The target was a Knr4/Smi1-like domain-containing protein from Acinetobacter, with the sequence: MPYQNLNIMYDFGPIDVEVIENFEQDKKINFPLSYKNLMTCHNGVQFIENSFEYSDSNNEIGESSIGFCCFGKELGGDHIENCQDQDIYGQDRIVIFGLNGCGDYIGFDYRSDVNNPKVVLMYHDQYIKDQHGQPKLKLVEVSDSFDNFLSLLR

The starting design was an 87-residue minibinder: MLYLELKVGGERKEFPLDPDNIDETLEKIYEFLKELSDDDKLKVNVSFYKDSRRTYSQYSFPKMTAEKIFELIKILVEKYIERYFGL

Predicted complex (target, then binder):
């Protein structure tokens, strides 16, 4: 298991995989298998190792953290269904699965492949313009896969 | 300077994390949690940062007792002291 060396601080426990599969069907994407396995057993998990480094938009080392969004209506959880606001993001095919506690979003970037997303950090307060001059949130690639993203957590 | 911020409801308090005074700081953190423990469980967010630009590592705990929150905070403080001071 890619997360076997990560220490779980808390989670909301197991869920029916059908809940996750219904979300995949609604969004027309496939989550990475390791993400689905993790969330099925440890919905809305928070690891002690929640920090990661990334190359920011200036090619300098940035640091951020992740708390996983949860499926369903768990009290106290950041509900994944409430995290998907395309009007705020200004772009399609990004599925948010985590938050960093200061308002930024960690997401699966499906723009190139509905089966093999990259992991991106999307800044809540930094905008750039798309090809039509409309604002969209700036994002940076954190990792080329969910499994590699898990290996960055410290 | 490494800092820990506790956010409990509308209350926020920042604690400098100095390895030379860490036991005293942990005592102050516990006292703050106990002071706010009006109904025995608290909803707490814990953030770690350094200097004026935040190092964004935040933990958002479900409602739990001050004692349980403090045990988690001790684990996290040990992690961040080692990470930033090499201790």
């Amino acid at each position: 298991m890619p997360y076997q060396n990560l220490n779980i601080m808390y989670d909301f426990g197991p869920i029916d995989v059908e809940v996750i599969e219904n979300f995949e069907q609604d969004k027309k994407i496939n989550f990475p298998l390791s993400y689905k396995n993790l969330m099925t057993c440890h919905n809305g998990v928070q690891f002690i190792e929640n920090s990661f480094e990334y190359s920011d938009s200036n090619n300098e080392i940035g640091e951020s953290s992740i708390g996983f969004c949860c499926f369903g209506k768990e009290l106290g959880g950041d509900h994944i269904e409430n995290c998907q606001d395309q009007d705020i993001y200004g772009q399609d095919r990004i599925v948010i699965f985590g938050l960093n506690g200061c308002g930024d979003y960690i997401g699966f970037d499906y723009r190139s492949d509905v089966n093999n997303p990259k992991v991106v950090l999307m800044y809540h307060d930094q905008y750039i313009k798309d090809q039509h001059g409309q604002p969209k949130l700036k994002l940076v690639e954190v990792s080329d896969s969910f499994d590699n993203f898990l290996s960055l957590l410290r | 300077m490494l800092y820990l911020e506790l956010k409990v409801g509308g209350e926020r308090k920042e604690f400098p994390l100095d390895p030379d005074n860490i036991d005293e700081t942990l005592e102050k953190i516990y006292e703050f949690l106990k002071e706010l423990s009006d109904d025995d469980k608290l909803k707490v967010n814990v953030s770690f940062y350094k200097d004026s630009r935040r190092t964004y590592s935040q933990y958002s705990f479900p409602k739990m007792t001050a004692e349980k929150i403090f045990e988690l905070i001790k684990i996290l403080v040990e992690k961040y002291i080692e990470r930033y001071f090499g201790l």

The site comprised target loop residues, including Met9, Tyr10, Gln46 and Ile48, and strand residues, including Asn50 and Ser51. Strand 4 of the binder lay against it, forming backbone hydrogen bonds through Gln58 and Ser60, while the following loop and helix 2 supplied further contacts. All structures and effects were derived by computation, and none was measured experimentally. Each mutant carried changes to the binder alone and was compared with its parent, the best design so far, termed the incumbent.

## Mutant 1: Y59K, L76E

With Y59K and L76E, the design was predicted to bind far worse. Binder Tyr59, on strand 4, had rested against target Met9, Gln46, Ile48 and Asn50, hydrogen-bonding to Asn50 and the Ile48 backbone. Leu76, on binder helix 2, had grazed Ile48. The mutant could not be placed reliably, possibly because charged side chains suited this partly nonpolar surface poorly.

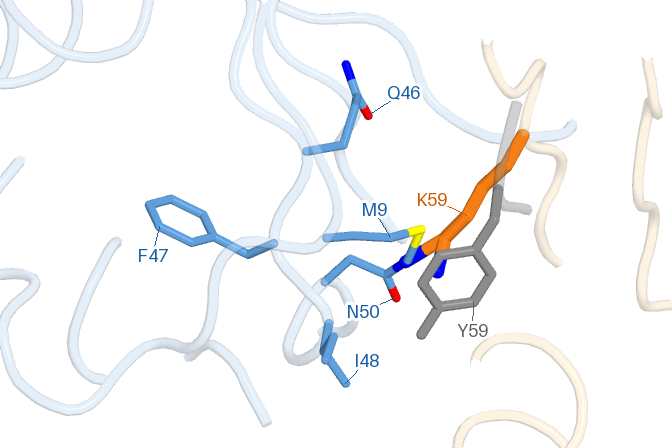
Y59K is shown with the old side chain in gray, the new one in orange, and target Met9, Gln46, Phe47, Ile48 and Asn50 in blue. In every panel, a dashed line is a polar contact in that particular model; the discussion ignores those that don't recur across predictions.

## Mutant 2: Y56F, S57A

The strand 4 mutations Y56F and S57A left predicted binding about the same and were not retained. Binder Phe56 packed against target Glu63, which the tyrosine had only brushed, while Ala57 lost the serine's hydrogen bond to target Asn50. Either both hydroxyls were dispensable or opposing effects cancelled.

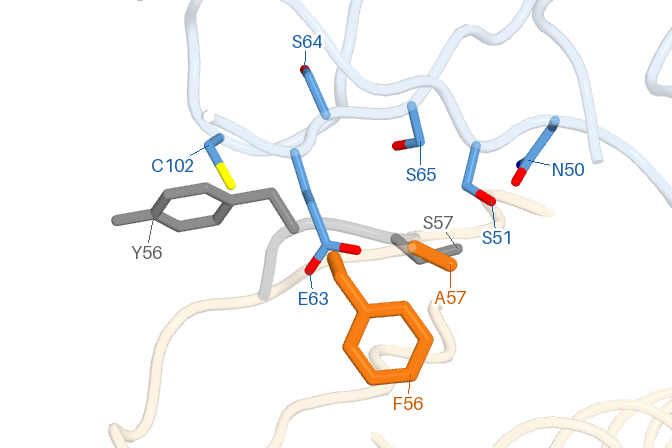
Y56F and S57A are shown with target Asn50, Ser51, Glu63 and Ser65.

## Mutant 3: Y56T, S57D

The mutant carrying Y56T and S57D was predicted to bind worse. Binder Thr56 made only marginal contact with target Ser65, and Asp57 hydrogen-bonded to target Ser51 in place of Asn50. Binder Phe61 also lost its packing against target Tyr10, suggesting that the disturbance reached the following loop.

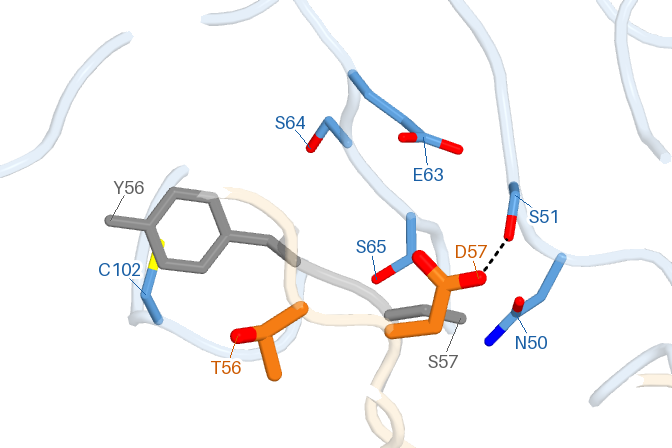
S57D and Y56T appear beside target Asn50, Ser51, Glu63 and Ser65.

## Mutant 4: Y59R, P62A

Combining Y59R with P62A worsened predicted binding. The mutations removed the extensively engaged Tyr59 and the loop proline that had lain against target Tyr10. No dependable complex was obtained, so the loss of their ring packing remained only a plausible explanation.

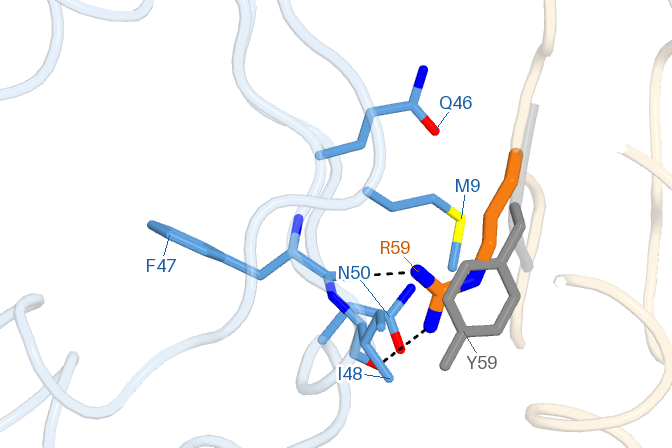
Y59R is shown with target Met9, Gln46, Ile48 and Asn50.

## Mutant 5: Y59F, R83H

Y59F and R83H gave a design predicted to bind worse. Binder Phe59 kept contact with target Met9 but lost the tyrosine's other packing and its hydrogen bonds. On helix 2, His83 lacked the arginine's bond to target Ser51. New contacts, including a bond from binder Tyr80 to target Asn50, did not compensate. The result suggested a role for the Tyr59 hydroxyl, although R83H could also have been responsible.

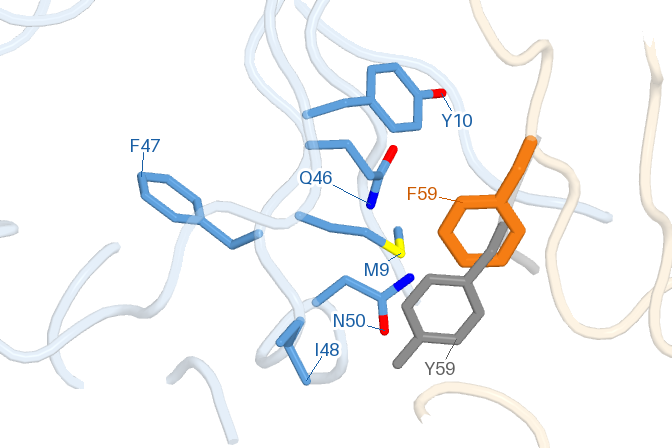
Y59F appears among target Met9, Tyr10, Gln46, Ile48 and Asn50.

## Mutant 6: P62S, L76F

After P62S and L76F were introduced, the design was predicted to bind far worse. Its position on the target was uncertain. Serine offered less nonpolar surface than proline to target Tyr10, and phenylalanine may have fitted poorly beside target Ile48, but the effects could not be separated.

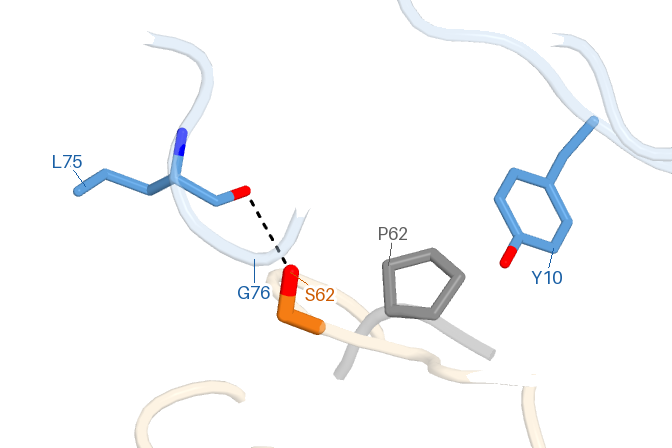
P62S is shown with target Tyr10, Leu75 and Gly76.

## Mutant 7: S60D, P62I

The S60D and P62I mutant was predicted to bind far better and became the incumbent. Whereas binder Pro62 had packed only against target Tyr10, Ile62 also reached Phe12 and Gly76, and binder Lys43 gained a hydrogen bond to the target Gly76 backbone. Binder Asp60 kept the backbone bond to target Gln46, lost that to Tyr10 and lay near the like-charged target Asp78. Binder Phe61 also ceased to pack against Tyr10. Broader coverage of the target's aromatic rings may have outweighed these apparent costs, but neither mutation was tested alone.

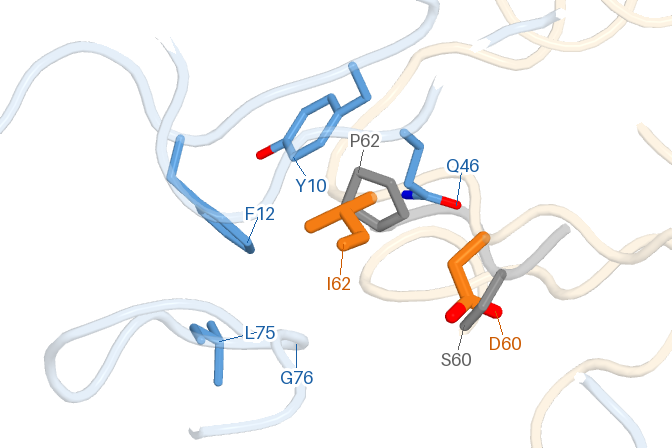
P62I and S60D are shown with target Tyr10, Phe12, Gln46 and Gly76.

## Mutant 8: Y56P, M64R

Added to the new incumbent, Y56P and M64R made predicted binding far worse. Binder Pro56 preserved the packing that Tyr56 now made against target Glu63, but Arg64 in the loop scarcely reached target Tyr10, against which the methionine had rested. Binder Ser57 switched from target Asn50 to Ser51, and binder Lys43 and Arg83 lost hydrogen bonds. Proline may have distorted the strand, while arginine placed a charge at a nonpolar contact.

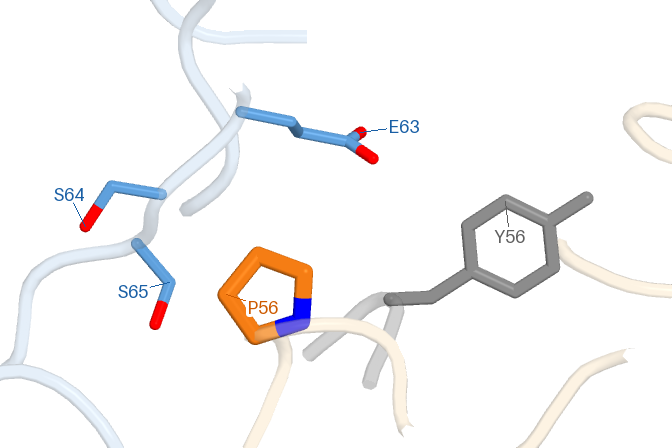
Y56P is shown with target Glu63, Ser64 and Ser65, with the old binder superposed on the new pose.

## Mutant 9: L76W, K79W

The helix 2 mutations L76W and K79W yielded a mutant predicted to bind far worse. Both original side chains had packed against target Ile48 in the incumbent. No reliable binding mode emerged, perhaps because tryptophans on neighbouring turns were too bulky to share that surface.

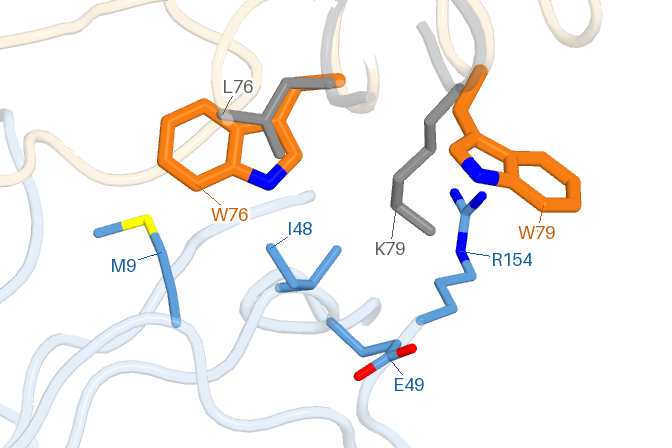
K79W and L76W, superposed on the earlier design's pose, appear with target Met9, Ile48, Glu49 and Arg154.

## Mutant 10: Y56N, I62M

With Y56N and I62M, predicted binding was worse. Binder Met62 retained the isoleucine's partners, while Asn56 exchanged target Glu63 for contact with Gly101 and a backbone bond to Ser65. Binder Ser57 again moved its bond to target Ser51, and binder Arg54 gained a salt bridge to target Asp125. These mixed changes did not clearly explain the decline.

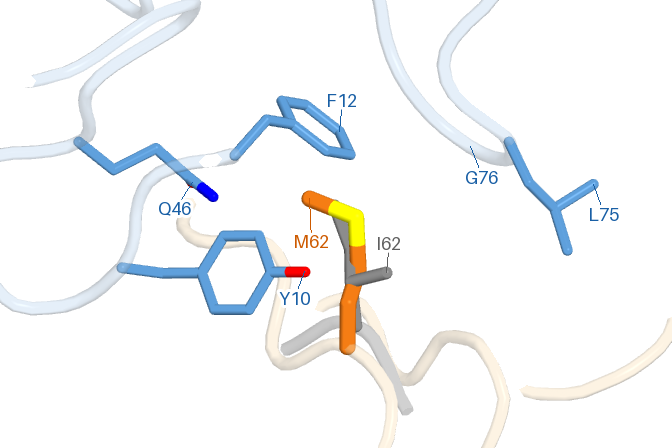
I62M is shown with target Tyr10, Phe12 and Gly76.

## Mutant 11: Y56N, Y59L

When Y56N was paired with Y59L, the design was predicted to bind far worse. Both aromatic rings were removed, and leucine could not reproduce the side-chain hydrogen bonds of binder Tyr59 to target Ile48 and Asn50. This was a plausible cause, but the model was too uncertain for new contacts to be assigned.

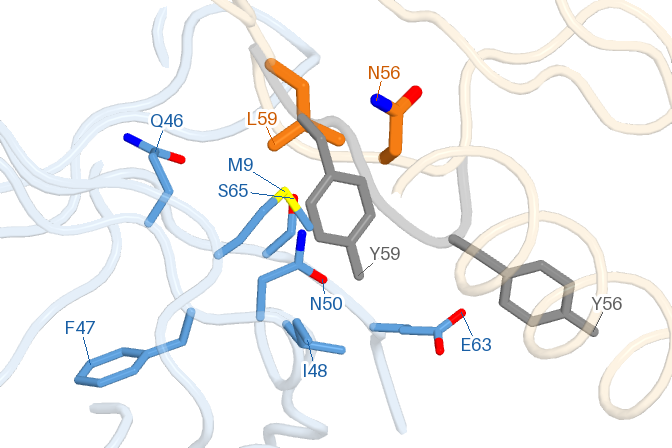
Y59L and Y56N appear with target Met9, Ile48, Asn50, Glu63 and Ser65.

## Mutant 12: Y56K, I62L

Y56K together with I62L led to far worse predicted binding. Binder Lys56 formed no salt bridge with target Glu63, instead contacting Cys102 and Ser65. Binder Leu62 still covered target Tyr10 and Phe12 but no longer Gly76, which also lost its bond from binder Lys43. Binder Ser57 traded target Asn50 for Ser51, so the fit appeared altered in both strand and loop.

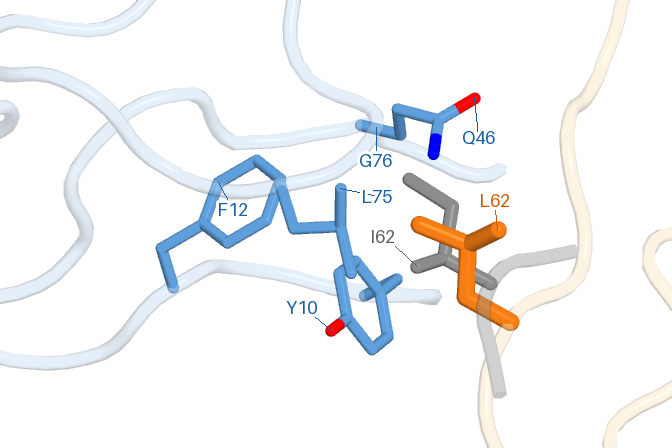
I62L is shown beside target Tyr10, Phe12 and Gly76.

## Mutant 13: Y56I, L76F

The mutant bearing Y56I and L76F was predicted to bind far worse. Binder Phe76 added target Met9 to the leucine's contact with Ile48, but binder Ile56 only skimmed target Glu63 and its neighbours. The bond from binder Ser57 to target Asn50 also disappeared, although mutant 2 had tolerated that loss. Poorer shape matching at either mutated position was a possible cause.

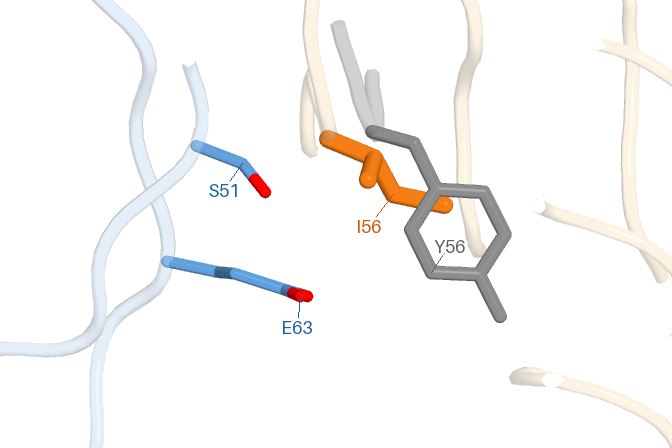
Y56I is shown with target Ser51 and Glu63.

## Mutant 14: Q58A, M64F

Introducing Q58A and M64F produced a design predicted to bind worse. Binder Ala58 kept the backbone bond to target Asn50, which required no side chain, but lost the glutamine's packing against target Gly101. Binder Phe64 contacted target Tyr10 as methionine had. The lost packing offered the visible explanation, without excluding a cost from M64F.

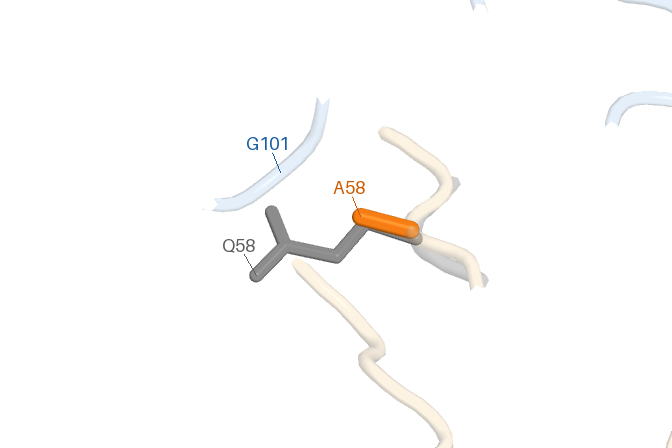
Q58A is shown with target Gly101.

## Mutant 15: Y56H, F61N

For Y56H with F61N, predicted binding was far worse. Binder His56 left target Glu63 for Ser65 and Cys102. In the binder loop, Asn61 hydrogen-bonded to the target Gly76 backbone instead of packing against Met9, and Ile62 shifted from target Tyr10 and Phe12 to Met9. The new polar bonds probably did not make up for the disrupted hydrophobic cluster.

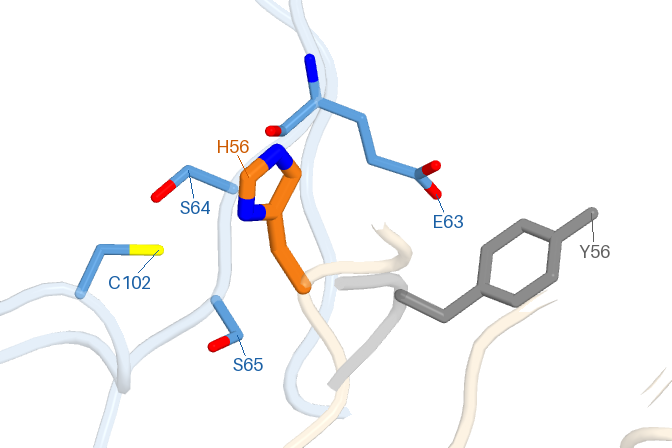
Y56H appears with target Glu63, Ser64, Ser65 and Cys102.

## Mutant 16: I62P, K79Y

With I62P and K79Y, the design was predicted to bind better, and both mutations were retained. Binder Tyr79 extended the lysine's contact with target Ile48 to Glu49 and Arg154, plausibly because its ring could lie along their aliphatic portions. The restored binder Pro62 covered target Tyr10 and Phe12, though not Gly76. Binder Asn45 and Gln58 gained hydrogen bonds to the target Gly101 backbone and Ser65, respectively. Conversely, binder Lys43 lost its bond, Tyr56 its packing against target Glu63, and Tyr59 its packing against target Ile48. The gain could not be assigned to either mutation alone.

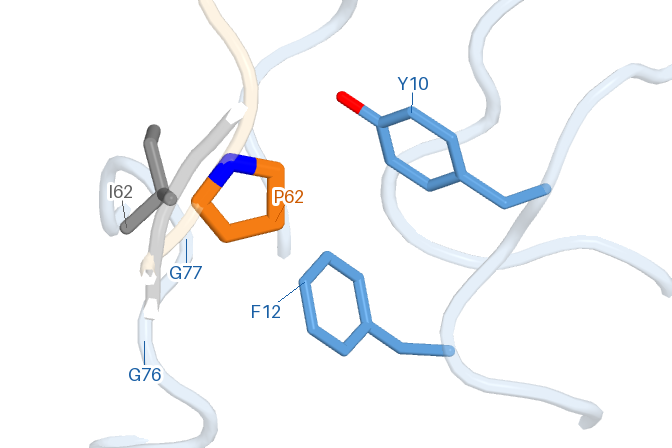
I62P is shown with target Tyr10, Phe12, Gly76 and Gly77, with the old binder superposed on the new pose.

## Final design

Mutant 16 was the best design overall and was predicted to bind far better than the start, from which it differed only by S60D and K79Y. Its interface was modelled with confidence, and its sequence was: MLYLELKVGGERKEFPLDPDNIDETLEKIYEFLKELSDDDKLKVNVSFYKDSRRTYSQYDFPKMTAEKIFELIKILVEYYIERYFGL

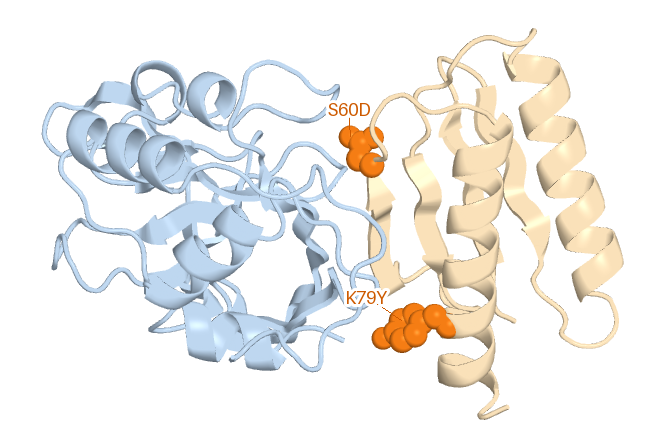
The final complex is shown with the target in pale blue, the binder in pale orange and the side chains changed from the start as orange spheres.

## Preferences of the target

The predictions favored a binder strand hydrogen-bonded to target Asn50 through positions 57 to 59, with a tyrosine at 59 supplying both a ring for packing and a hydroxyl. In the following loop they favored nonpolar residues over target Met9, Tyr10 and Phe12, namely Phe61, proline or isoleucine at 62, and Met64. On binder helix 2, aliphatic Leu72, Ile75 and Leu76 covered target Met9, Tyr10 and Ile48, while Tyr79 and Arg83 reached target Arg154. Binder Asp60 was present in both improved designs, although its contacts did not explain a benefit.

Because mutations were made in pairs, the changes to avoid were inferred from recurring patterns. Predicted binding fell whenever binder Tyr59 was replaced, whenever Leu76 became charged or aromatic, and whenever Tyr56 became anything tested other than phenylalanine. It also fell when the loop received asparagine at 61, serine at 62 or arginine at 64. Overall, the predictions favored keeping the strand's tyrosines and the hydrophobic loop intact while broadening the packing around them.